Scientist: The target is a DUF473 domain-containing protein from Thermococcus sp.

Target sequence: MEAVVLAGIARRVLDELLKNPYRTIELRGARNVLAVERALEEASRLFLTYDPFEDVSVGTEGLLTELIEARELEMRIPWEESDEREMTVCRARIKLLGLGRVTDVEREGDVILVRVRELLPHEMGMG

Starting binder: DFEARRRGRAALYRSVRGYPRPIRRLLYWFISYEFAPGDRSGLKPPPPEARELAERVYATNPVYRRAYDALAQ

This is the structural model for those sequences.
Amino acid sequence: MEAVVLAGIARRVLDELLKNPYRTIELRGARNVLAVERALEEASRLFLTYDPFEDVSVGTEGLLTELIEARELEMRIPWEESDEREMTVCRARIKLLGLGRVTDVEREGDVILVRVRELLPHEMGMG
Amino acid sequence: DFEARRRGRAALYRSVRGYPRPIRRLLYWFISYEFAPGDRSGLKPPPPEARELAERVYATNPVYRRAYDALAQ
Repeated sequence: MEAVVLAGIARRVLDELLKNPYRTIELRGARNVLAVERALEEASRLFLTYDPFEDVSVGTEGLLTELIEARELEMRIPWEESDEREMTVCRARIKLLGLGRVTDVEREGDVILVRVRELLPHEMGMG
Repeated sequence: DFEARRRGRAALYRSVRGYPRPIRRLLYWFISYEFAPGDRSGLKPPPPEARELAERVYATNPVYRRAYDALAQ
């Protein structure tokens, strides 16, 4: 299964998705917006992992999700004491498909494309 | 206009979807960086060959060229 990676996802977000497989997640920054856009254009799947962007490799484990829809917007975010900045935010509605392990990685600048093997629950966390 | 930029990037991605995968990937990298959503600090710039490829595509692909010109304005 092919997917675009969302790296550095907080464990709390992953745990919540395991409990309720339909969620809207909010993603900030150009890298995450580009990842969602690429998924809309090519894969329509997102692979969510706790692992940092730089550490994503064959064997990385995470959650394979279907991207249902996404909306991009700018938000005014407090920046330092008295300053505000517009930040690009993407809200992505996703559905958990299963647990996965990366079998192939293709890095394209700030977009990581992966092939993912679905795991049974007893396989996750073990070699 | 934020929405116009998003639609512009999408049009550019579609205009090069038909190229072979290695070429398409370089073009996607170039487009994503050149027209990044918001602040592109921290994004990795494309290698020189991606820019060279994009210049050749601009010269030979009218759909890409029109989308590029519309977005670059």

Colleague: The structures and binding effects here are all computed predictions, and experiments might show something different.

Scientist: The first step changes the binder's F to E at position 2 and R to E at position 17. What happens?

Colleague: Predicted binding is greatly reduced, and the binder has no reliable placement. In the parent, the best design so far, F2 rests against the target's E72, L73, E74 and T88, while R17 forms a salt bridge with its E41. Both substitutions put negative charge beside acidic residues, so repulsion is a plausible cause.

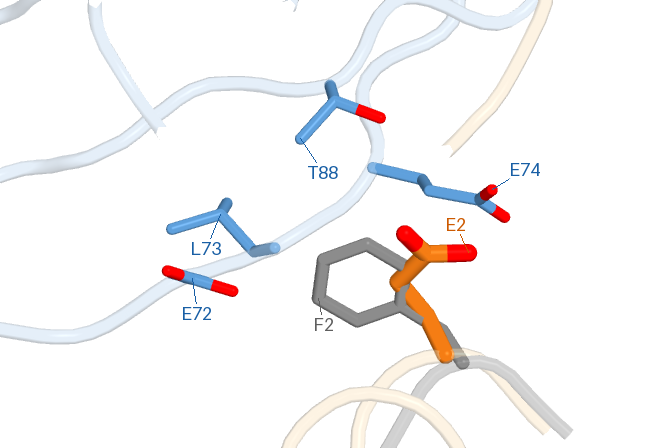
F to E at position 2, overlaid on the parent's pose near target E72, L73, E74 and T88, with the old side chain gray, the new orange and target residues blue. Dashes in these pictures mark polar contacts in a single prediction; the text counts only contacts that most of the models share.

Scientist: What about W to K at position 29 with K to Y at position 44?

Colleague: That scores far below the parent, with no dependable pose. The binder's W29 lies over target E108 and G109, and K44 hydrogen-bonds through its backbone to target D110. Lysine may be a poor replacement for a broad ring lying against glycine, but the two effects can't be separated.

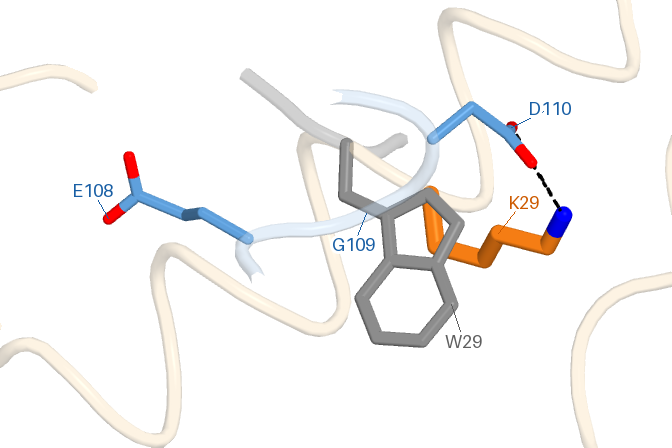
W to K at position 29, with target E108, G109 and D110.

Scientist: Next come R to H at position 17, R to N at position 25 and L to R at position 43.

Colleague: The modelled interface deteriorates sharply, leaving the placement uncertain. The parent's R17 pairs with target E41, and its R25 with E106 and E108; the shorter, largely neutral replacements are unlikely to keep those bridges. Arginine at 43 also brings positive charge to where leucine touches the target's A30, R31 and L34.

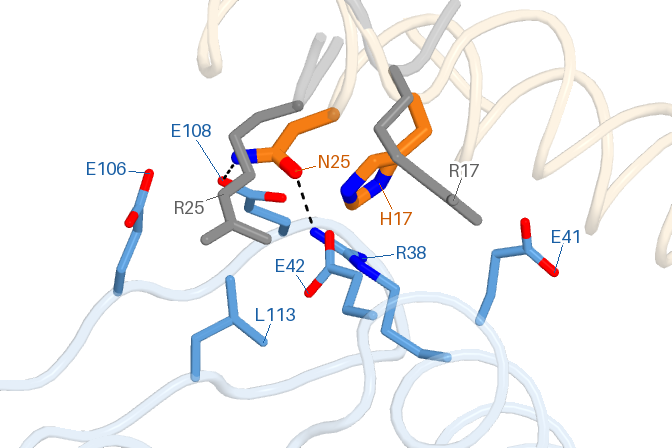
R to N at position 25 and R to H at position 17, with target E41, E106 and E108.

Scientist: And F to H at position 2 with P to V at position 37?

Colleague: The binder is predicted to bind much more weakly, without a clear docking position. Histidine is more polar than the F2 it replaces. The parent's P37 sits on a nonpolar target patch of A30, V33 and L34. Valine is nonpolar too, but lacks the ring that may hold this binder loop in shape.

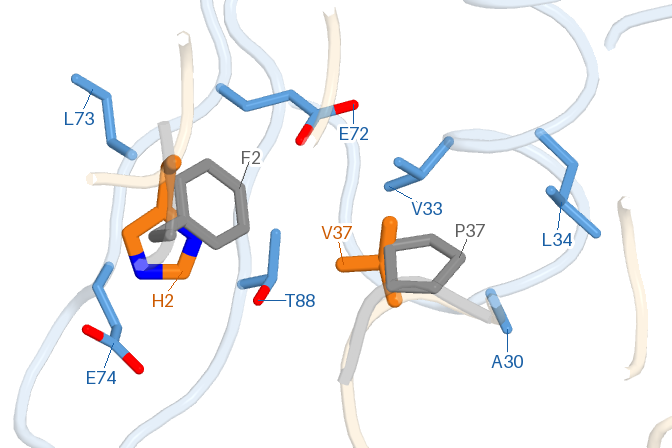
F to H at position 2 and P to V at position 37, with target V33, L34, L73 and T88.

Scientist: How does R to V at position 17 fare alongside L to F at position 43?

Colleague: It scores far below the parent, and no trustworthy complex emerges. Valine cannot make the salt bridge to target E41, while phenylalanine adds bulk beside target A30 and L34. The lost charge is a reasonable suspect, though it isn't tested alone.

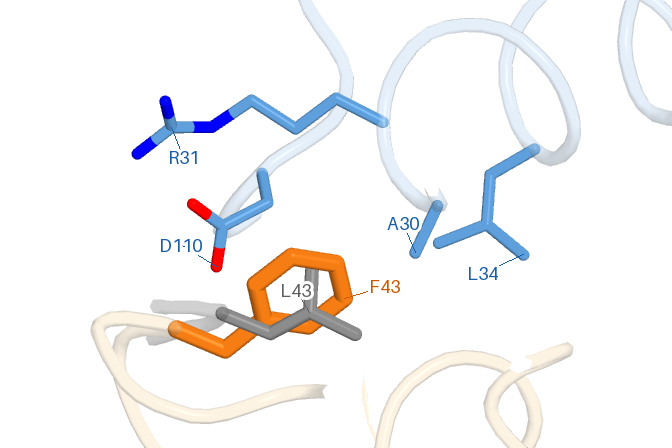
L to F at position 43, with target A30, R31, L34 and D110.

Scientist: Take F to Q at position 2, R to I at position 25 and P to V at position 37.

Colleague: Predicted binding falls steeply, and the pose is unresolved. The binder gives up its ring near target L73, its charge facing E106 and E108, and its proline against V33 and L34. Any of these could contribute.

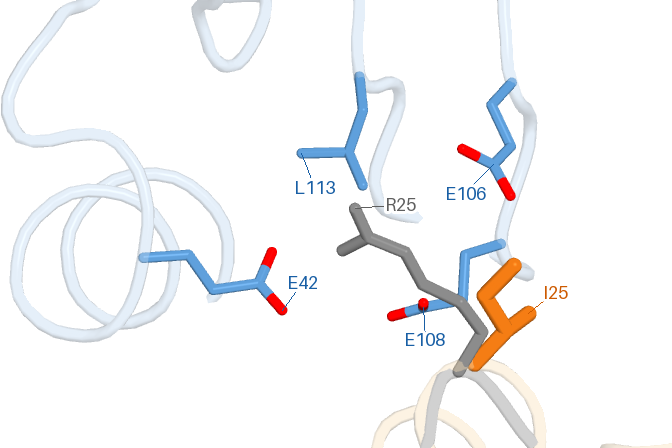
R to I at position 25, overlaid on the parent's pose near target E106 and E108.

Scientist: What follows from R to G at position 25, Y to K at position 28 and L to F at position 43?

Colleague: Predicted binding is essentially unchanged, so the parent stays. The binder's G25 loses the bridges to target E106 and E108. But where Y28 leaned on target R38 and E42, K28 forms salt bridges with E42 and E108, despite nearing the positive R38. That may compensate, as may added contacts from binder Y13, R14 and R17 around target R38 and E41. F43 keeps leucine's neighbours, so its ring can be accommodated.

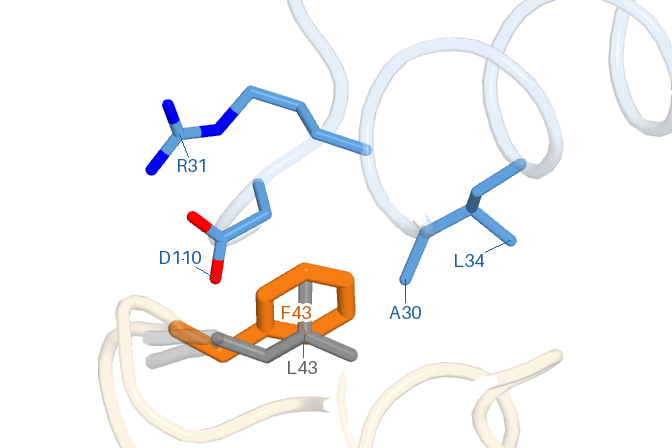
L to F at position 43, beside target A30, R31, L34 and D110.

Scientist: Now P to H at position 37 and K to Y at position 44?

Colleague: The modelled interface deteriorates badly, and the binder's position is in doubt. Histidine brings a larger, polar group to the target's A30, V33 and L34 patch. Tyrosine removes a positive charge near target D110, though lysine's hydrogen bond there comes from the backbone, which tyrosine could also supply.

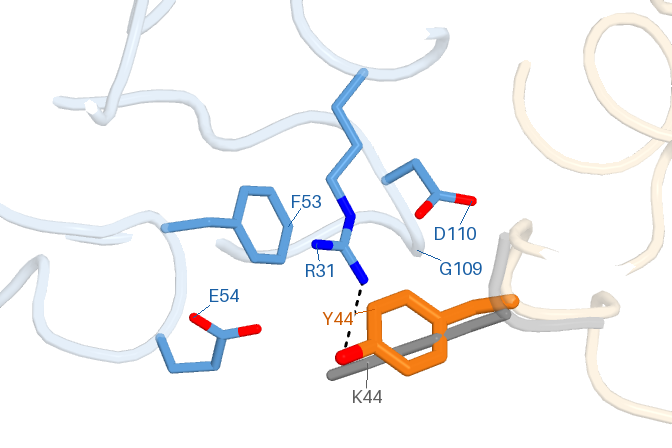
K to Y at position 44, with target F53, G109 and D110.

Scientist: Consider A to K at position 10, R to M at position 25 and L to F at position 43.

Colleague: This variant is predicted to bind more weakly. The binder's A10 only grazes target E41, and K10 finds no lasting partner. M25 still touches target E108 but loses both salt bridges, while F43 keeps the old contacts. Binder Y28 gains a hydrogen bond to target E42, but no new ion pair appears, which may explain the decline.

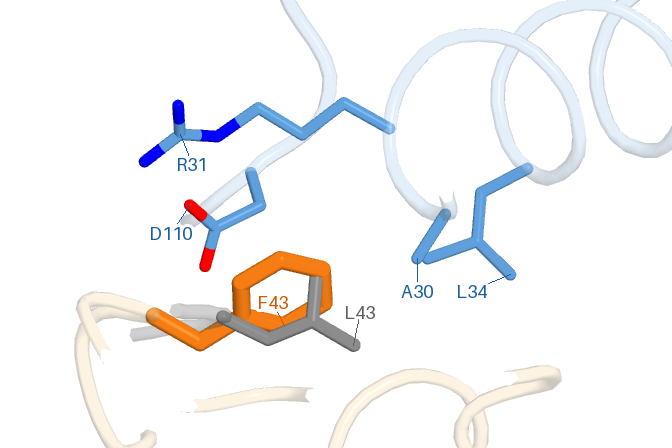
L to F at position 43, among target A30, R31, L34 and D110.

Scientist: What of Y to D at position 13 with R to N at position 25?

Colleague: Predicted binding is heavily reduced, with no settled arrangement. The parent's Y13 lies against target E41, where aspartate would set like charges together. Asparagine also removes the positive charge facing target E106 and E108.

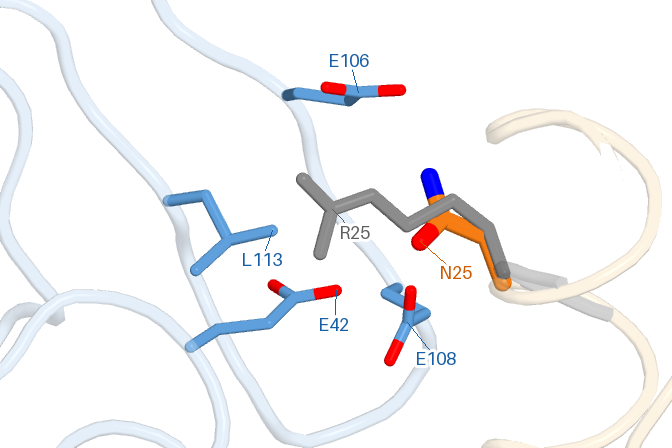
R to N at position 25, overlaid on the parent's pose near target E106 and E108.

Scientist: Then Y to Q at position 28 and S to M at position 32?

Colleague: The pair scores below the parent. The binder's Q28 still touches target R38 and hydrogen-bonds to E42. M32 keeps serine's contact with target L34 and reaches V111. Elsewhere, binder P37 gains target T88 while L43 loses L34. Losing the aromatic surface may matter, but these contacts don't clearly explain the drop.

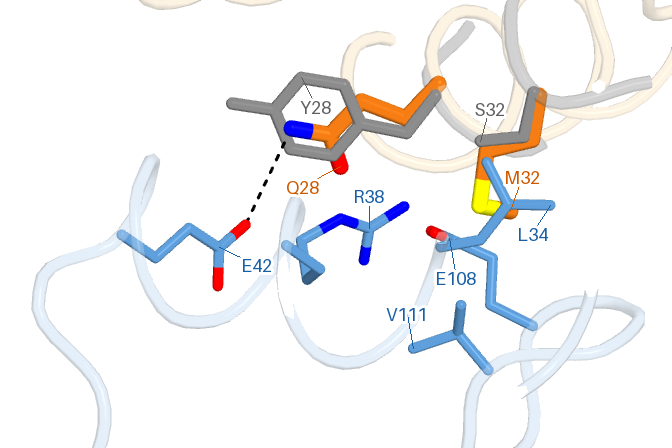
Y to Q at position 28 and S to M at position 32, with target L34, R38, E42 and V111.

Scientist: Suppose we have R to N at position 9, R to K at position 21 and L to Q at position 43.

Colleague: Much weaker binding is predicted, and the docking is unreliable. The parent's R9 bridges target E37 and E72, which neutral asparagine cannot do. K21 keeps the charge facing target E106 with less reach, and Q43 puts a polar group beside target A30 and L34.

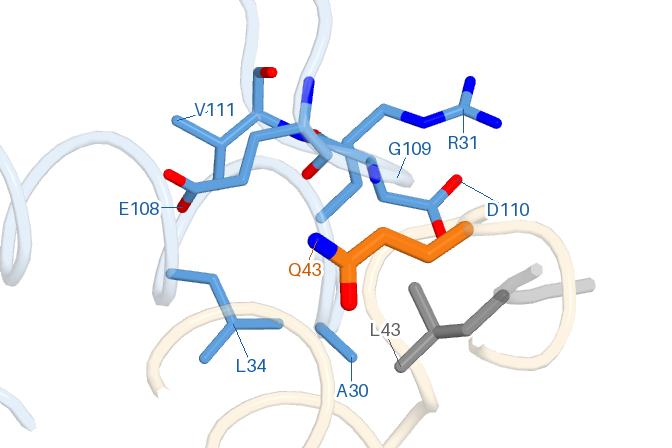
L to Q at position 43, overlaid on the parent's pose near target A30, R31, L34 and D110.

Scientist: How about F to V at position 2, A to P at position 36 and S to R at position 41?

Colleague: The modelled interface improves, and this becomes the parent. The binder's V2 retains target E72, L73 and E74 but lets go of T88. Now binder P37 touches T88, and the G38 backbone hydrogen-bonds to it. Position 36 has no steady contact before or after, and binder R41, unlike the unengaged serine, approaches the like-charged target R85. Perhaps valine makes room or proline stiffens the loop, but no single substitution can be credited.

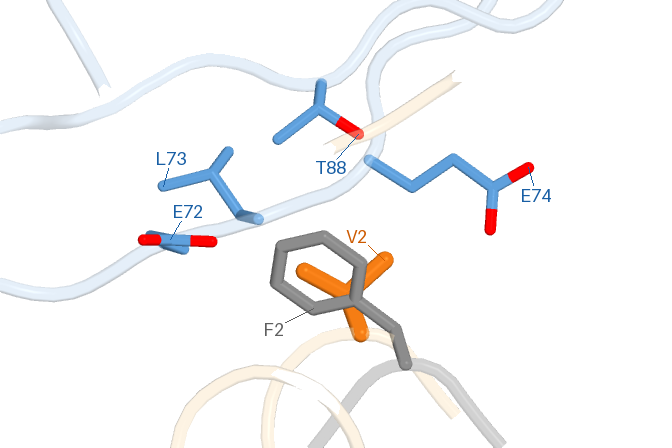
F to V at position 2, with target E72, L73, E74 and T88.

Scientist: On that parent, what do A to G at position 10, Y to F at position 13 and R to M at position 21 do?

Colleague: They score far below it, with no credible pose. Methionine cannot keep the salt bridge to target E106, and phenylalanine drops the hydroxyl from the ring beside target E41. Binder A10 has no steady contact, but glycine could loosen its helix.

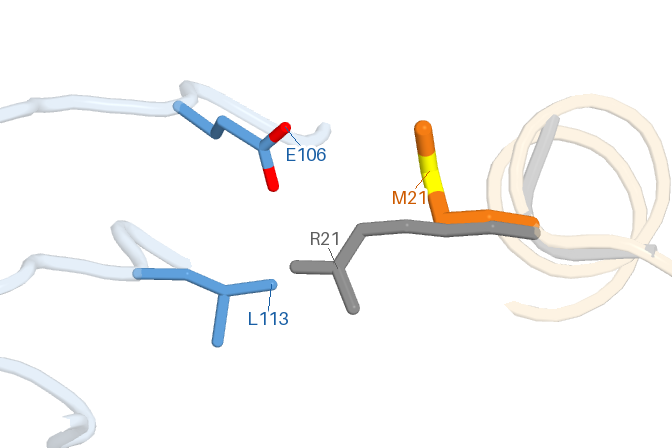
R to M at position 21, overlaid on the parent's pose near target E106 and L113.

Scientist: And G to N at position 38 with K to Y at position 44?

Colleague: This design is predicted to bind more tightly, and both substitutions carry forward. Where glycine offered only a backbone hydrogen bond, the binder's N38 nestles against target M87 and T88, hydrogen-bonding to the threonine's backbone and side chain. Y44 keeps the backbone bond to target D110 and adds contact with F53 and G109. Binder L43 loses target A30 and L34, while R25 gains L113. The earlier declines involving Y44 may therefore reflect its companion substitutions or the different parent.

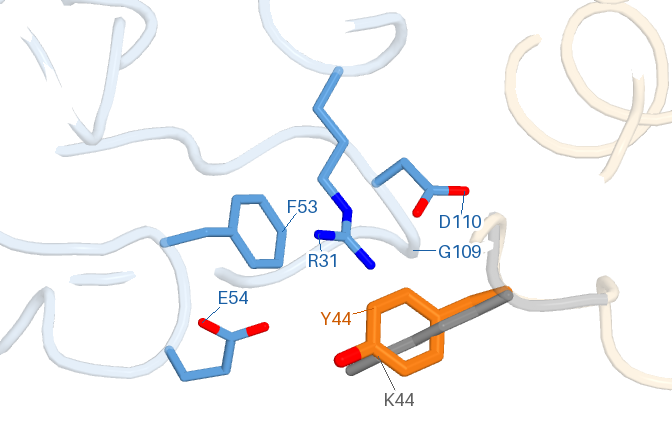
K to Y at position 44, beside target F53, G109 and D110.

Scientist: Next are E to N at position 3, R to I at position 17 and Y to N at position 44.

Colleague: Predicted binding is sharply reduced. Binder position 3 only brushes target E72 either way. I17 loses the bridge to target E41, although binder R14 forms one instead. N44 hydrogen-bonds to target G109 and D110 but no longer reaches F53. The new polar contacts apparently don't make up for losing the arginine and the ring.

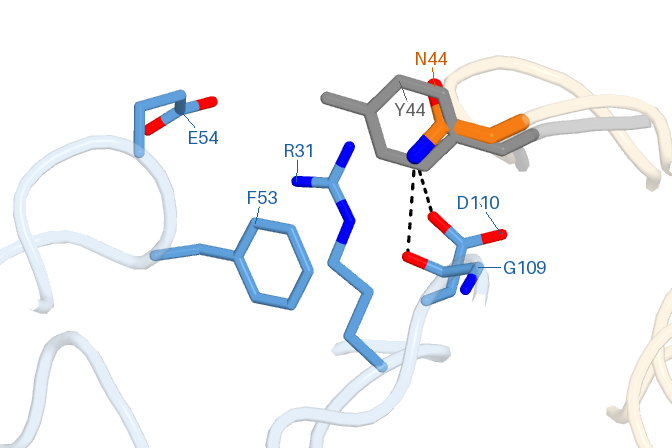
Y to N at position 44, with target F53, G109 and D110.

Scientist: What about A to K at position 10, Y to A at position 13 and L to G at position 26?

Colleague: The variant scores far below the parent and has no well-defined placement. Alanine removes the ring against target E41. Binder A10 and L26 make no lasting target contact, but glycine at 26 might destabilize the binder's second helix.

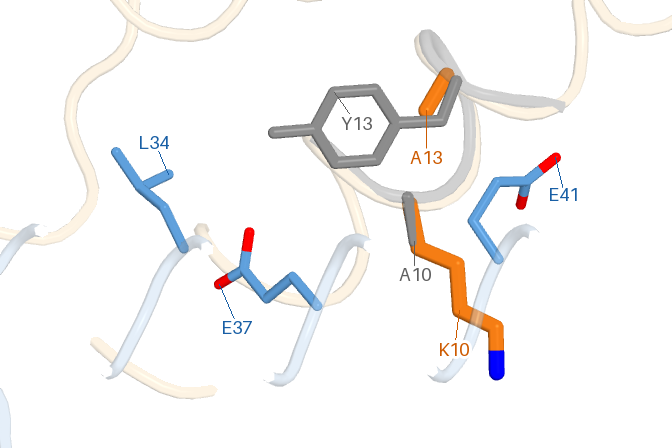
Y to A at position 13 and A to K at position 10, overlaid on the parent's pose near target L34, E37 and E41.

Scientist: Which design comes out best overall?

Colleague: The one with V2, P36, N38, R41 and Y44. It scores far above the start, and its interface is predicted with confidence.

Final binder: DVEARRRGRAALYRSVRGYPRPIRRLLYWFISYEFPPNDRRGLYPPPPEARELAERVYATNPVYRRAYDALAQ

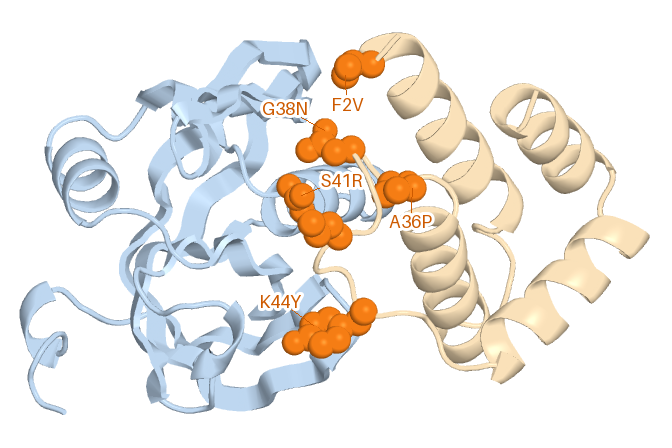
The whole final complex, with the target pale blue, the binder pale orange and side chains that differ from the start as orange spheres.

Scientist: So what does this target want from a binder?

Colleague: The predictions favor positive side chains facing its acidic surface: binder R9 at target E37 and E72, R17 at E41, R21 at E106, and R25 at E42, E106 and E108. They favor binder aromatics at 13, 28 and 29, lying against target glutamates, and a small nonpolar residue at 2. In the binder loop, they favor P37 on target V33 and L34, N38 hydrogen-bonding to T88, and Y44 reaching F53 with its backbone bonded to D110.

They argue against acidic residues facing the glutamates, polar residues at binder positions 2 and 43, replacing Y13, R17 or P37, and removing a salt bridge without compensation. Every step combines substitutions, so each preference remains an inference.